User: The target is a NERD domain-containing protein from an unclassified Nodosilinea.

Target sequence: MAFILVANGVWRQANRADQGAKAEETIGHDLNSLQRSGWHIEYGRRFPLVGDVDIICRSPQGQVFAIDVKSHHGTVVHNRGQLRRQVGNSQYPFEKDFLGQVKRQAVQLKEADDYSYVTPVLVFSSAKVNVSGSQAGNVYVVARQDLRSLLLDRG

Starting minibinder: MSPEDREIARAMLRSAADYEREVGPLRPDNPADRRARARWFIKRFAGRGISAERILRVLKYFFPGATDEDLDALLAAP

In silico complex, binder last:
Amino acid sequence: MAFILVANGVWRQANRADQGAKAEETIGHDLNSLQRSGWHIEYGRRFPLVGDVDIICRSPQGQVFAIDVKSHHGTVVHNRGQLRRQVGNSQYPFEKDFLGQVKRQAVQLKEADDYSYVTPVLVFSSAKVNVSGSQAGNVYVVARQDLRSLLLDRG
Amino acid sequence: MSPEDREIARAMLRSAADYEREVGPLRPDNPADRRARARWFIKRFAGRGISAERILRVLKYFFPGATDEDLDALLAAP
């Protein structure tokens, strides 16, 4: 019994990791054409204090983006400084402070590589995003299909 | 966070690559790793006259206690 339960737990964890990896891979395919336009794209950059940054994009003009990819479903809204997931008429909190997390990652990248500024971006691969101006404070919040145009517009 | 604490946070971030090289990859949510990180920064900054209490306060503010205002200020700093 115990070995079966442990195996099931490991299997579920592997499936969640696989879903996250597929979300990052999908975003990576959307961005492949930017490399031919002079962009530098880096994946899975680890930092000692803030964890991994999923995607780093640097434009030919020197604009730098720290991108965190989320695979949550539903509709993302911004309410009183917080991102929430809306399902029908109900709003639910996210399990973590995603805005704070990506800002900390952007700060770490800025200081590690001596950039003048790093733009924090949250991309939702499986959700609609209903956030005014595609921004929550200094953080851009976009659905997957809007990421490339965001980068081209701000890069 | 005070201007002095912000400067300490910037110094910690600039030395973060040294931390990974000397200690190894960060393992998030591991209490032993968090304690090792705190001890490492306390030892590294001892020669600059910065107290262990101040190092721990800045680590708390930056991870996970930093406010949006603190993060925005660090992001905008030259």

All structures and binding effects discussed here are computed, not measured.

Round 1 makes L56E and F63Q in the binder's helix 3. Leu56 has no stable target contact, while Phe63 rests against target Leu49. Would the pair tighten or loosen the grip on the target?

Advisor: Tighten it, by prediction, so this becomes the running best. Glu56 makes no lasting contact, and Gln63 only grazes target Arg104. Elsewhere, binder Phe62 reaches target Leu49 and binder Glu20 forms a salt bridge with target Arg46, though binder Arg14 loses its bridge to target Glu111. The gain may come from the interface resettling.

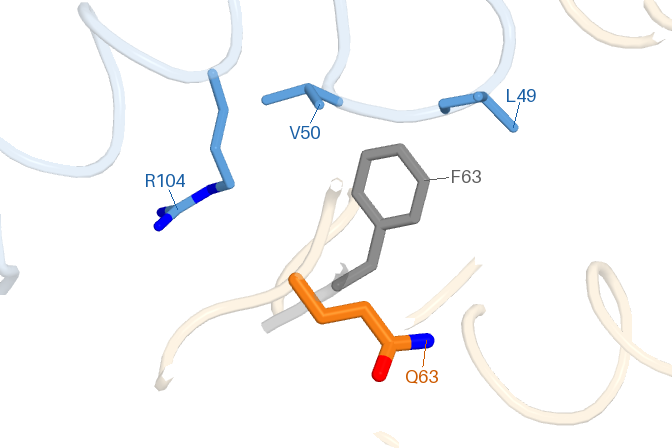
F63Q beside target Leu49, Val50 and Arg104, with the old side chain gray, the new one orange and target residues blue. These views use one predicted model apiece and draw its polar contacts as dashes; some don't hold up in repeat predictions, and the text doesn't count them.

User: Round 2 adds P64N in helix 3 and A76R in helix 4. Pro64 brushes target Arg104, and Ala76 brushes target Tyr117. Does this variant retain less affinity than the running best?

Advisor: No, it is predicted to hold much more, and both replacements carry forward. Asn64 has no stable contact, and Arg76 lightly touches target Tyr117 and Asn138. Binder Leu13 gains a backbone hydrogen bond to target Gln108, but other contacts disappear, and these shifts do not explain so large a gain.

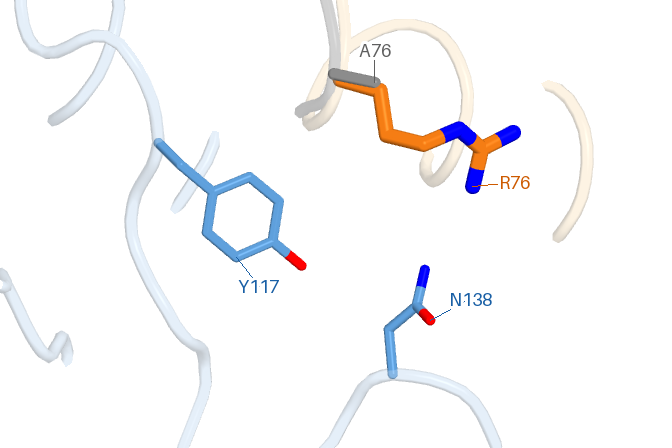
A76R beside target Tyr117 and Asn138.

User: Round 3 tries D72G and L74Y in helix 4. Asp72 forms a salt bridge with target Lys103 and a hydrogen bond with target Asn138, and Leu74 lies against target Val107. Will the binder engage the target more strongly?

Advisor: No, far less strongly in the prediction, which finds no reliable bound arrangement. Glycine removes the charged group and tends to destabilize helices, while tyrosine may be too bulky beside Val107. Either could be responsible.

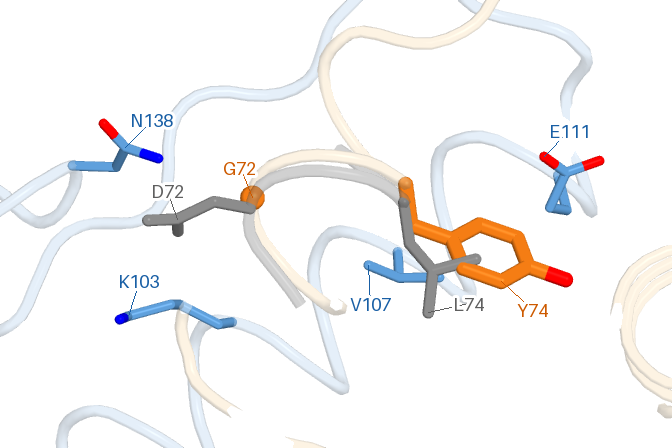
L74Y and D72G with target Lys103, Val107, Glu111 and Asn138.

User: Round 4 pairs F41H in helix 2 with F62L in helix 3. Phe41 touches target Leu49, and Phe62 covers target Val50, Arg104 and Val107. How does the pair change affinity?

Advisor: It probably lowers it, by prediction, so the running best stays. His41 has no lasting contact, and Leu62 only skims target Leu49, Val50 and Arg104. Leucine plausibly underfills the space that the Phe62 ring occupies, although its effect is not isolated.

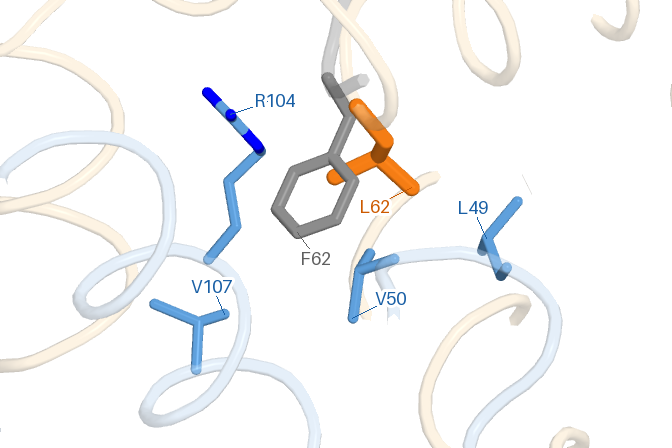
F62L among target Leu49, Val50, Arg104 and Val107.

User: Round 5 makes R14Q in helix 1 and L74I in helix 4. Arg14 lies against target Glu111 and forms a salt bridge with it, and Leu74 meets target Val107. Is binding preserved, improved or reduced?

Advisor: Predicted binding is greatly reduced, with no dependable placement on the target. Glutamine lacks the charge to pair with Glu111, and isoleucine, which branches near the backbone, may fit this helix less well than leucine.

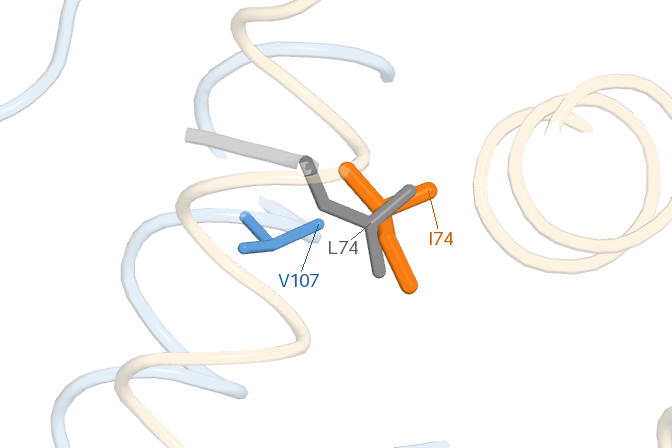
L74I beside target Val107, overlaid on the earlier design's pose.

User: Round 6 combines R14K with L75F. Arg14 pairs with target Glu111, while Leu75 in helix 4 sits against target Ala106 and Val107. Would these tighten or loosen the grip?

Advisor: Loosen it sharply, the prediction says, and no trustworthy complex emerges. Lysine keeps the charge but lacks arginine's reach and broad hydrogen-bonding tip, and phenylalanine may crowd the target helix. Their effects cannot be separated.

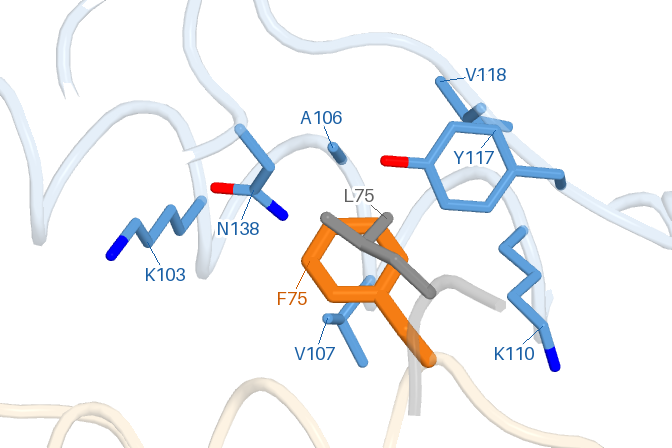
L75F with target residues including Ala106, Val107 and Tyr117.

User: Round 7 tries R37W and F62W. Arg37 in helix 2 touches target Pro48 and hydrogen-bonds to its backbone, and Phe62 covers target Val50, Arg104 and Val107. Does this variant retain less affinity than the running best?

Advisor: Yes, it is predicted to retain less. Trp62 keeps those partners and adds target Leu49, but Trp37 gives up Pro48 and merely grazes Leu49. Binder Phe41 and Gln63 also lose contact with Leu49. The cost may lie in a poorer hold on this target loop.

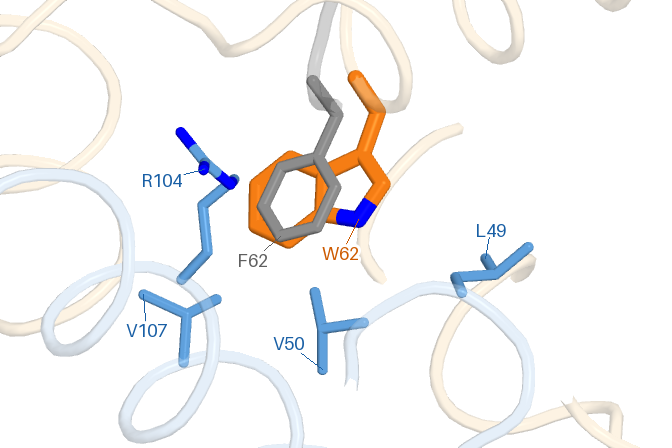
F62W among target Leu49, Val50, Arg104 and Val107.

User: Round 8 makes L26N, in the loop after helix 1, and L59Y in helix 3. Leu26 rests on target Phe47 and Pro48, and Leu59 on target Leu49. Will the binder engage more strongly?

Advisor: No, it is expected to engage far less strongly, and its bound position is uncertain. Asparagine is probably a poor match for that nonpolar patch, and tyrosine may not fit beside Leu49.

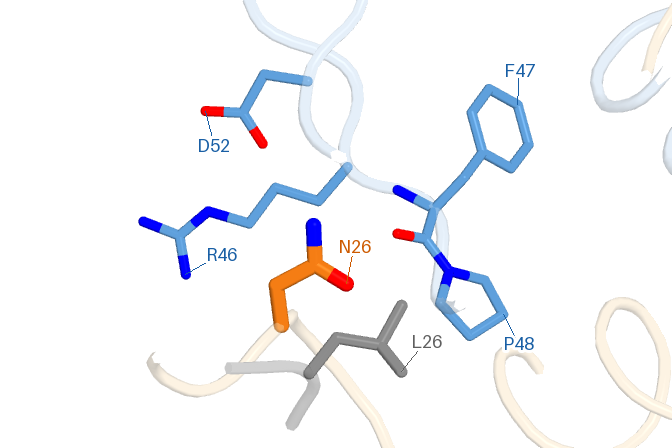
L26N near target Arg46, Phe47, Pro48 and Asp52, overlaid on the earlier design's pose.

User: Round 9 puts R10H and L13Y in helix 1. Arg10 forms a salt bridge with target Glu111, close to the like charge of target Lys110. Leu13 contacts target Gln108 and Glu111, with a backbone hydrogen bond to Gln108. How does affinity change?

Advisor: Computed affinity falls a long way. His10 hardly reaches Glu111. Tyr13 adds target Leu49 and Val107 but loses the hydrogen bond, and binder Arg37 lets go of target Pro48. The extra packing seemingly cannot repay the lost polar links.

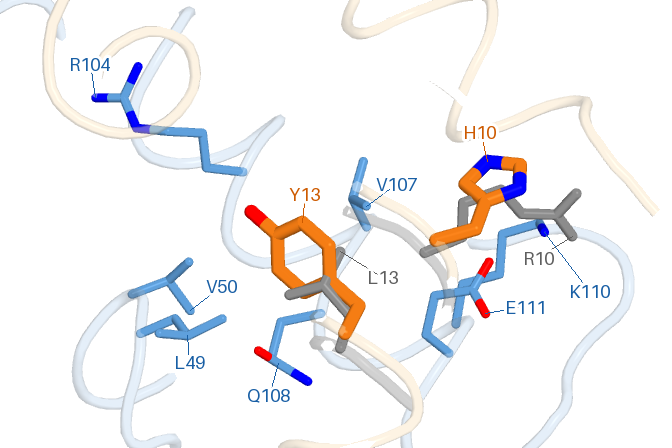
L13Y and R10H with target residues including Leu49, Gln108 and Glu111.

User: Round 10 combines L13Y, F41H and L75T. Leu13 meets target Gln108 and Glu111, Phe41 meets target Leu49, and Leu75 meets target Ala106 and Val107. Is binding preserved, improved or reduced?

Advisor: Much reduced in the prediction, with no credible docking. Threonine probably covers less nonpolar surface than Leu75, but both other replacements appear in earlier setbacks, so it cannot take the blame alone.

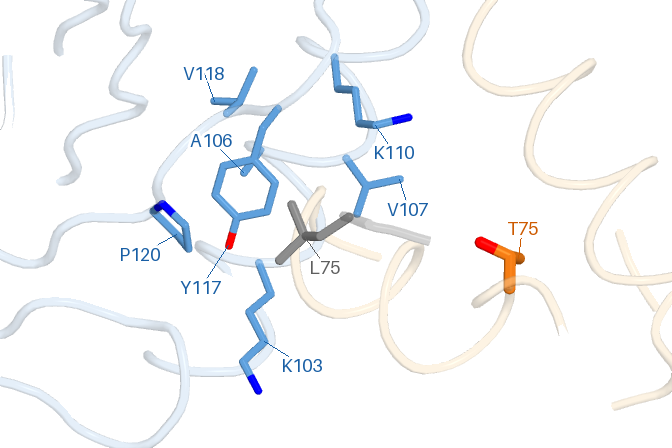
L75T near target Ala106, Val107, Tyr117 and Pro120, overlaid on the earlier design's pose.

User: Round 11 tries R14Y and L71N. Arg14 pairs with target Glu111, and Leu71 in helix 4 lies along target Lys103 and Arg104. Would these tighten or loosen the grip?

Advisor: Loosen it greatly, as modelled, leaving no well-defined complex. Tyrosine cannot supply the salt bridge. Lysine and arginine have long hydrocarbon stems, which likely suit leucine better than a polar asparagine.

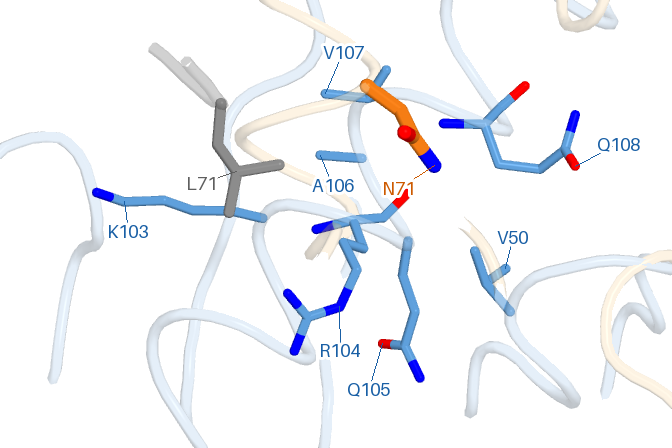
L71N near target Lys103, Arg104 and Val107, overlaid on the earlier design's pose.

User: Round 12 makes L13N and R14K. Both old residues contact target Glu111, and Leu13 also holds target Gln108. Does this variant retain less affinity than the running best?

Advisor: Yes, far less, by prediction. Asn13 shifts to target Ala112, and Lys14 has no stable partner. Binder Arg10 gains a salt bridge with target Asp114, while binder Arg37 loses target Pro48. This suggests that helix 1 slips, and that a positive charge at 14 is not enough to hold it.

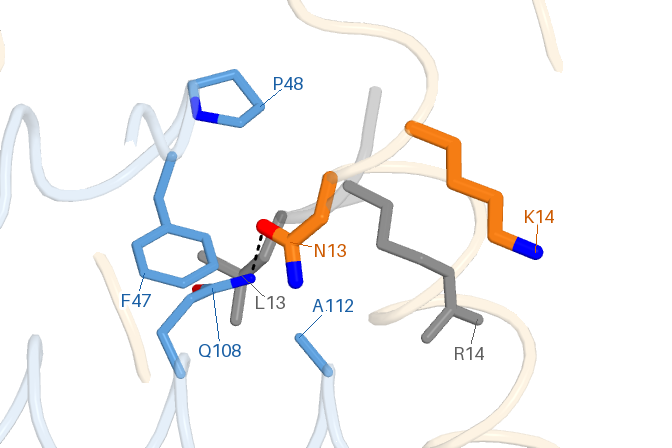
L13N and R14K with target Phe47, Pro48, Gln108 and Ala112, the old binder overlaid on the new pose.

User: Round 13 introduces R37F and L74F. Arg37 holds target Pro48, and Leu74 touches target Val107. Will the binder engage more strongly?

Advisor: No, predicted engagement is far weaker, without a reliable binding geometry. Phenylalanine's side chain cannot hydrogen-bond to the Pro48 backbone, and position 74 may need leucine's shape. The round 2 design remains the running best.

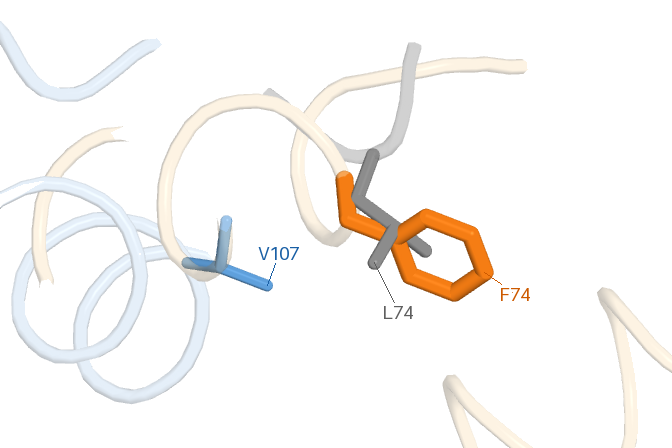
L74F beside target Val107, overlaid on the earlier design's pose.

User: Round 14 makes L26F and P28R in the loop, plus R35E in helix 2. Leu26 touches target Phe47 and Pro48, Pro28 touches target Gly51, and Arg35 has no lasting contact. How does affinity change?

Advisor: It probably rises, according to the prediction, and all three join the running best. Phe26 rests on Pro48, Arg28 hydrogen-bonds to the backbone of target Val50, and Glu35 stays off the interface. Binder Arg37 also gains target Leu49. Aromatic rings often sit well on proline, so both loop replacements may help, though neither is isolated.

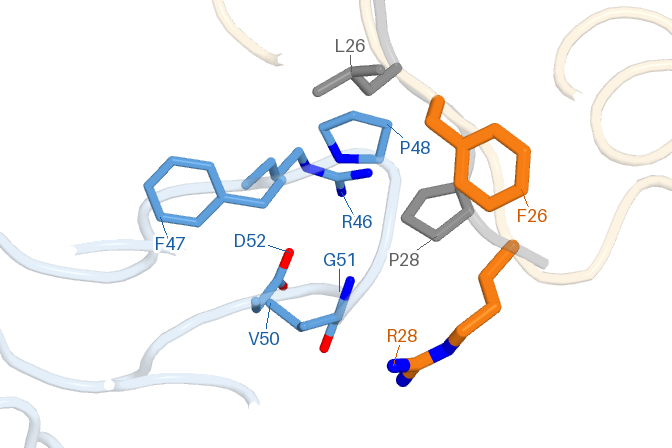
L26F and P28R with target residues including Phe47, Pro48, Val50 and Gly51.

User: Round 15 tries R39E and I42K in helix 2, where neither old residue steadily touches the target. Is binding preserved, improved or reduced?

Advisor: Reduced, as computed, so neither is kept. The new residues also lack stable contacts. Binder Leu59 loses target Leu49, while binder Arg14 gains a salt bridge with target Asp114. The contacts offer no clear explanation.

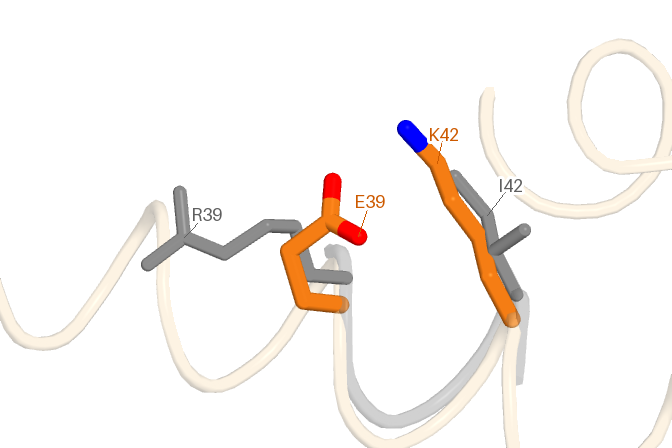
R39E and I42K, with no target residue close enough to draw.

User: Round 16 pairs L13I with F62M. Leu13 contacts target Gln108 and Glu111, and Phe62 spans target Val50, Arg104 and Val107. Would these tighten or loosen the grip?

Advisor: Loosen it a great deal, by prediction. Ile13 adds target Leu49 and Ala112 but lacks the backbone hydrogen bond to Gln108, and Met62 keeps only Val50. Binder Leu59 and Leu75 lose target Leu49 and Pro120, respectively. A flexible methionine seems unable to span the target's loop and helix as a ring does.

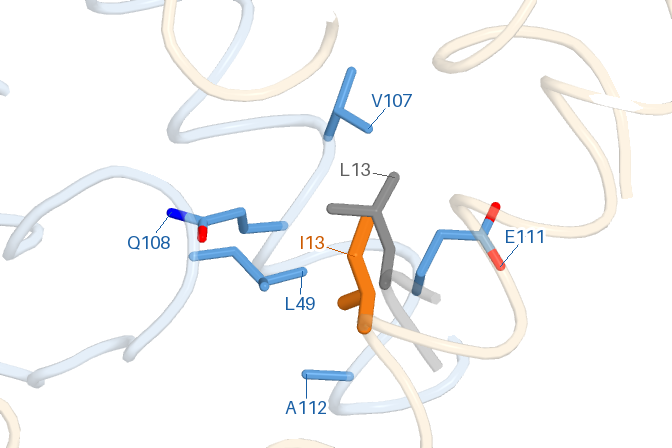
L13I among target Leu49, Val107, Gln108, Glu111 and Ala112.

User: Round 17 combines F62W, D72S and L75Y. Phe62 spans the same patch, Asp72 bonds with target Lys103 and Asn138, and Leu75 now nestles among target Ala106, Val107, Tyr117 and Pro120. Does this variant retain less affinity than the running best?

Advisor: Yes, it is expected to retain far less, and no convincing complex appears. Serine cannot form the salt bridge, and tyrosine may overfill the site around Leu75. The running best is unchanged.

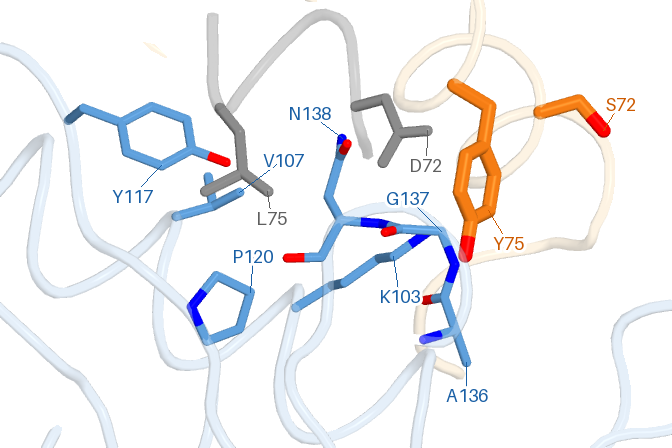
L75Y and D72S near target Lys103, Tyr117, Pro120 and Asn138, overlaid on the earlier design's pose.

User: Round 18 makes A16L in helix 1 and F41L in helix 2. Ala16 touches target Pro48, and Phe41 touches target Leu49. Will the binder engage more strongly?

Advisor: Yes, more strongly in the prediction, and both are kept. Leu16 covers Pro48 and Leu49, while Leu41 has no lasting contact. Binder Ala17 gains target Ala112, binder Phe26 makes a backbone hydrogen bond to target Arg46, and binder Phe62 reaches Leu49, though binder Gln63 loses its hydrogen bond there. Leu16 plausibly takes over the packing that Phe41 supplied.

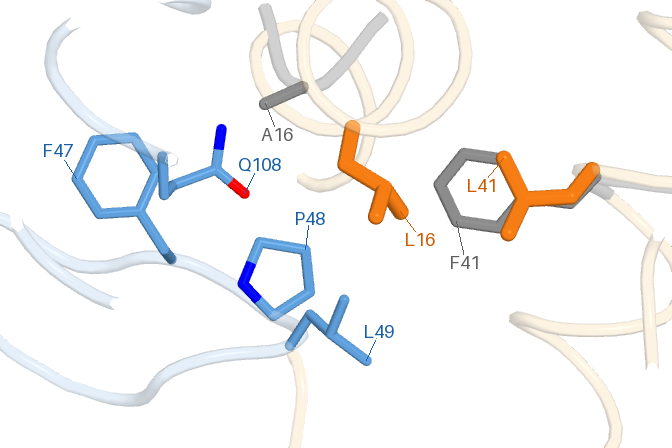
A16L and F41L with target Phe47, Pro48, Leu49 and Gln108.

User: Which design is best overall, and what does this target want from a binder?

Advisor: The round 18 design is predicted to bind far better than the start. It carries A16L, L26F, P28R, R35E, F41L, L56E, F63Q, P64N and A76R.

Final sequence: MSPEDREIARAMLRSLADYEREVGPFRRDNPADREARARWLIKRFAGRGISAERIERVLKYFQNGATDEDLDALLRAP

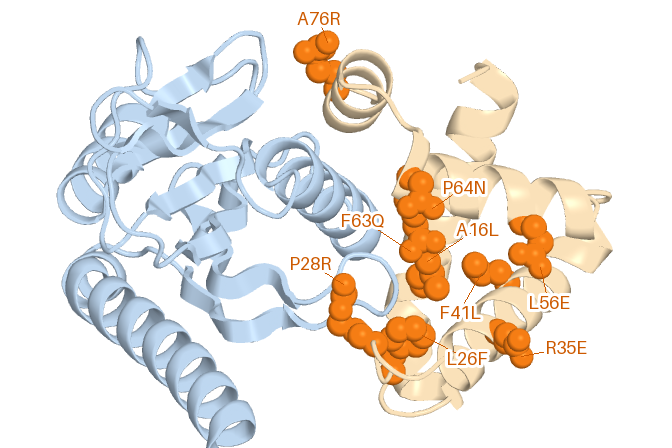
The whole final complex, with the target pale blue, the binder pale orange and side chains that differ from the start as orange spheres.

Because replacements always come in groups, preferences at single positions are inferences. On the target's Pro48 and Leu49 loop, the predictions favor nonpolar cover from binder Leu16, Phe26 and Leu59, with binder Arg37 hydrogen-bonding to the backbone. Binder Phe62 links that loop to the target helix at Arg104 and Val107.

Along that helix, they favor leucines at binder positions 13, 71, 74 and 75, flanked by complementary charges: binder Arg10 and Arg14 for target Glu111, and binder Asp68 and Asp72 for target Lys103.

They disfavor swapping those leucines for aromatic, polar or differently branched residues, shrinking Phe62, or replacing Arg10, Arg14, Arg37 or Asp72. The predicted gains come from keeping these anchors and adjusting the positions around them.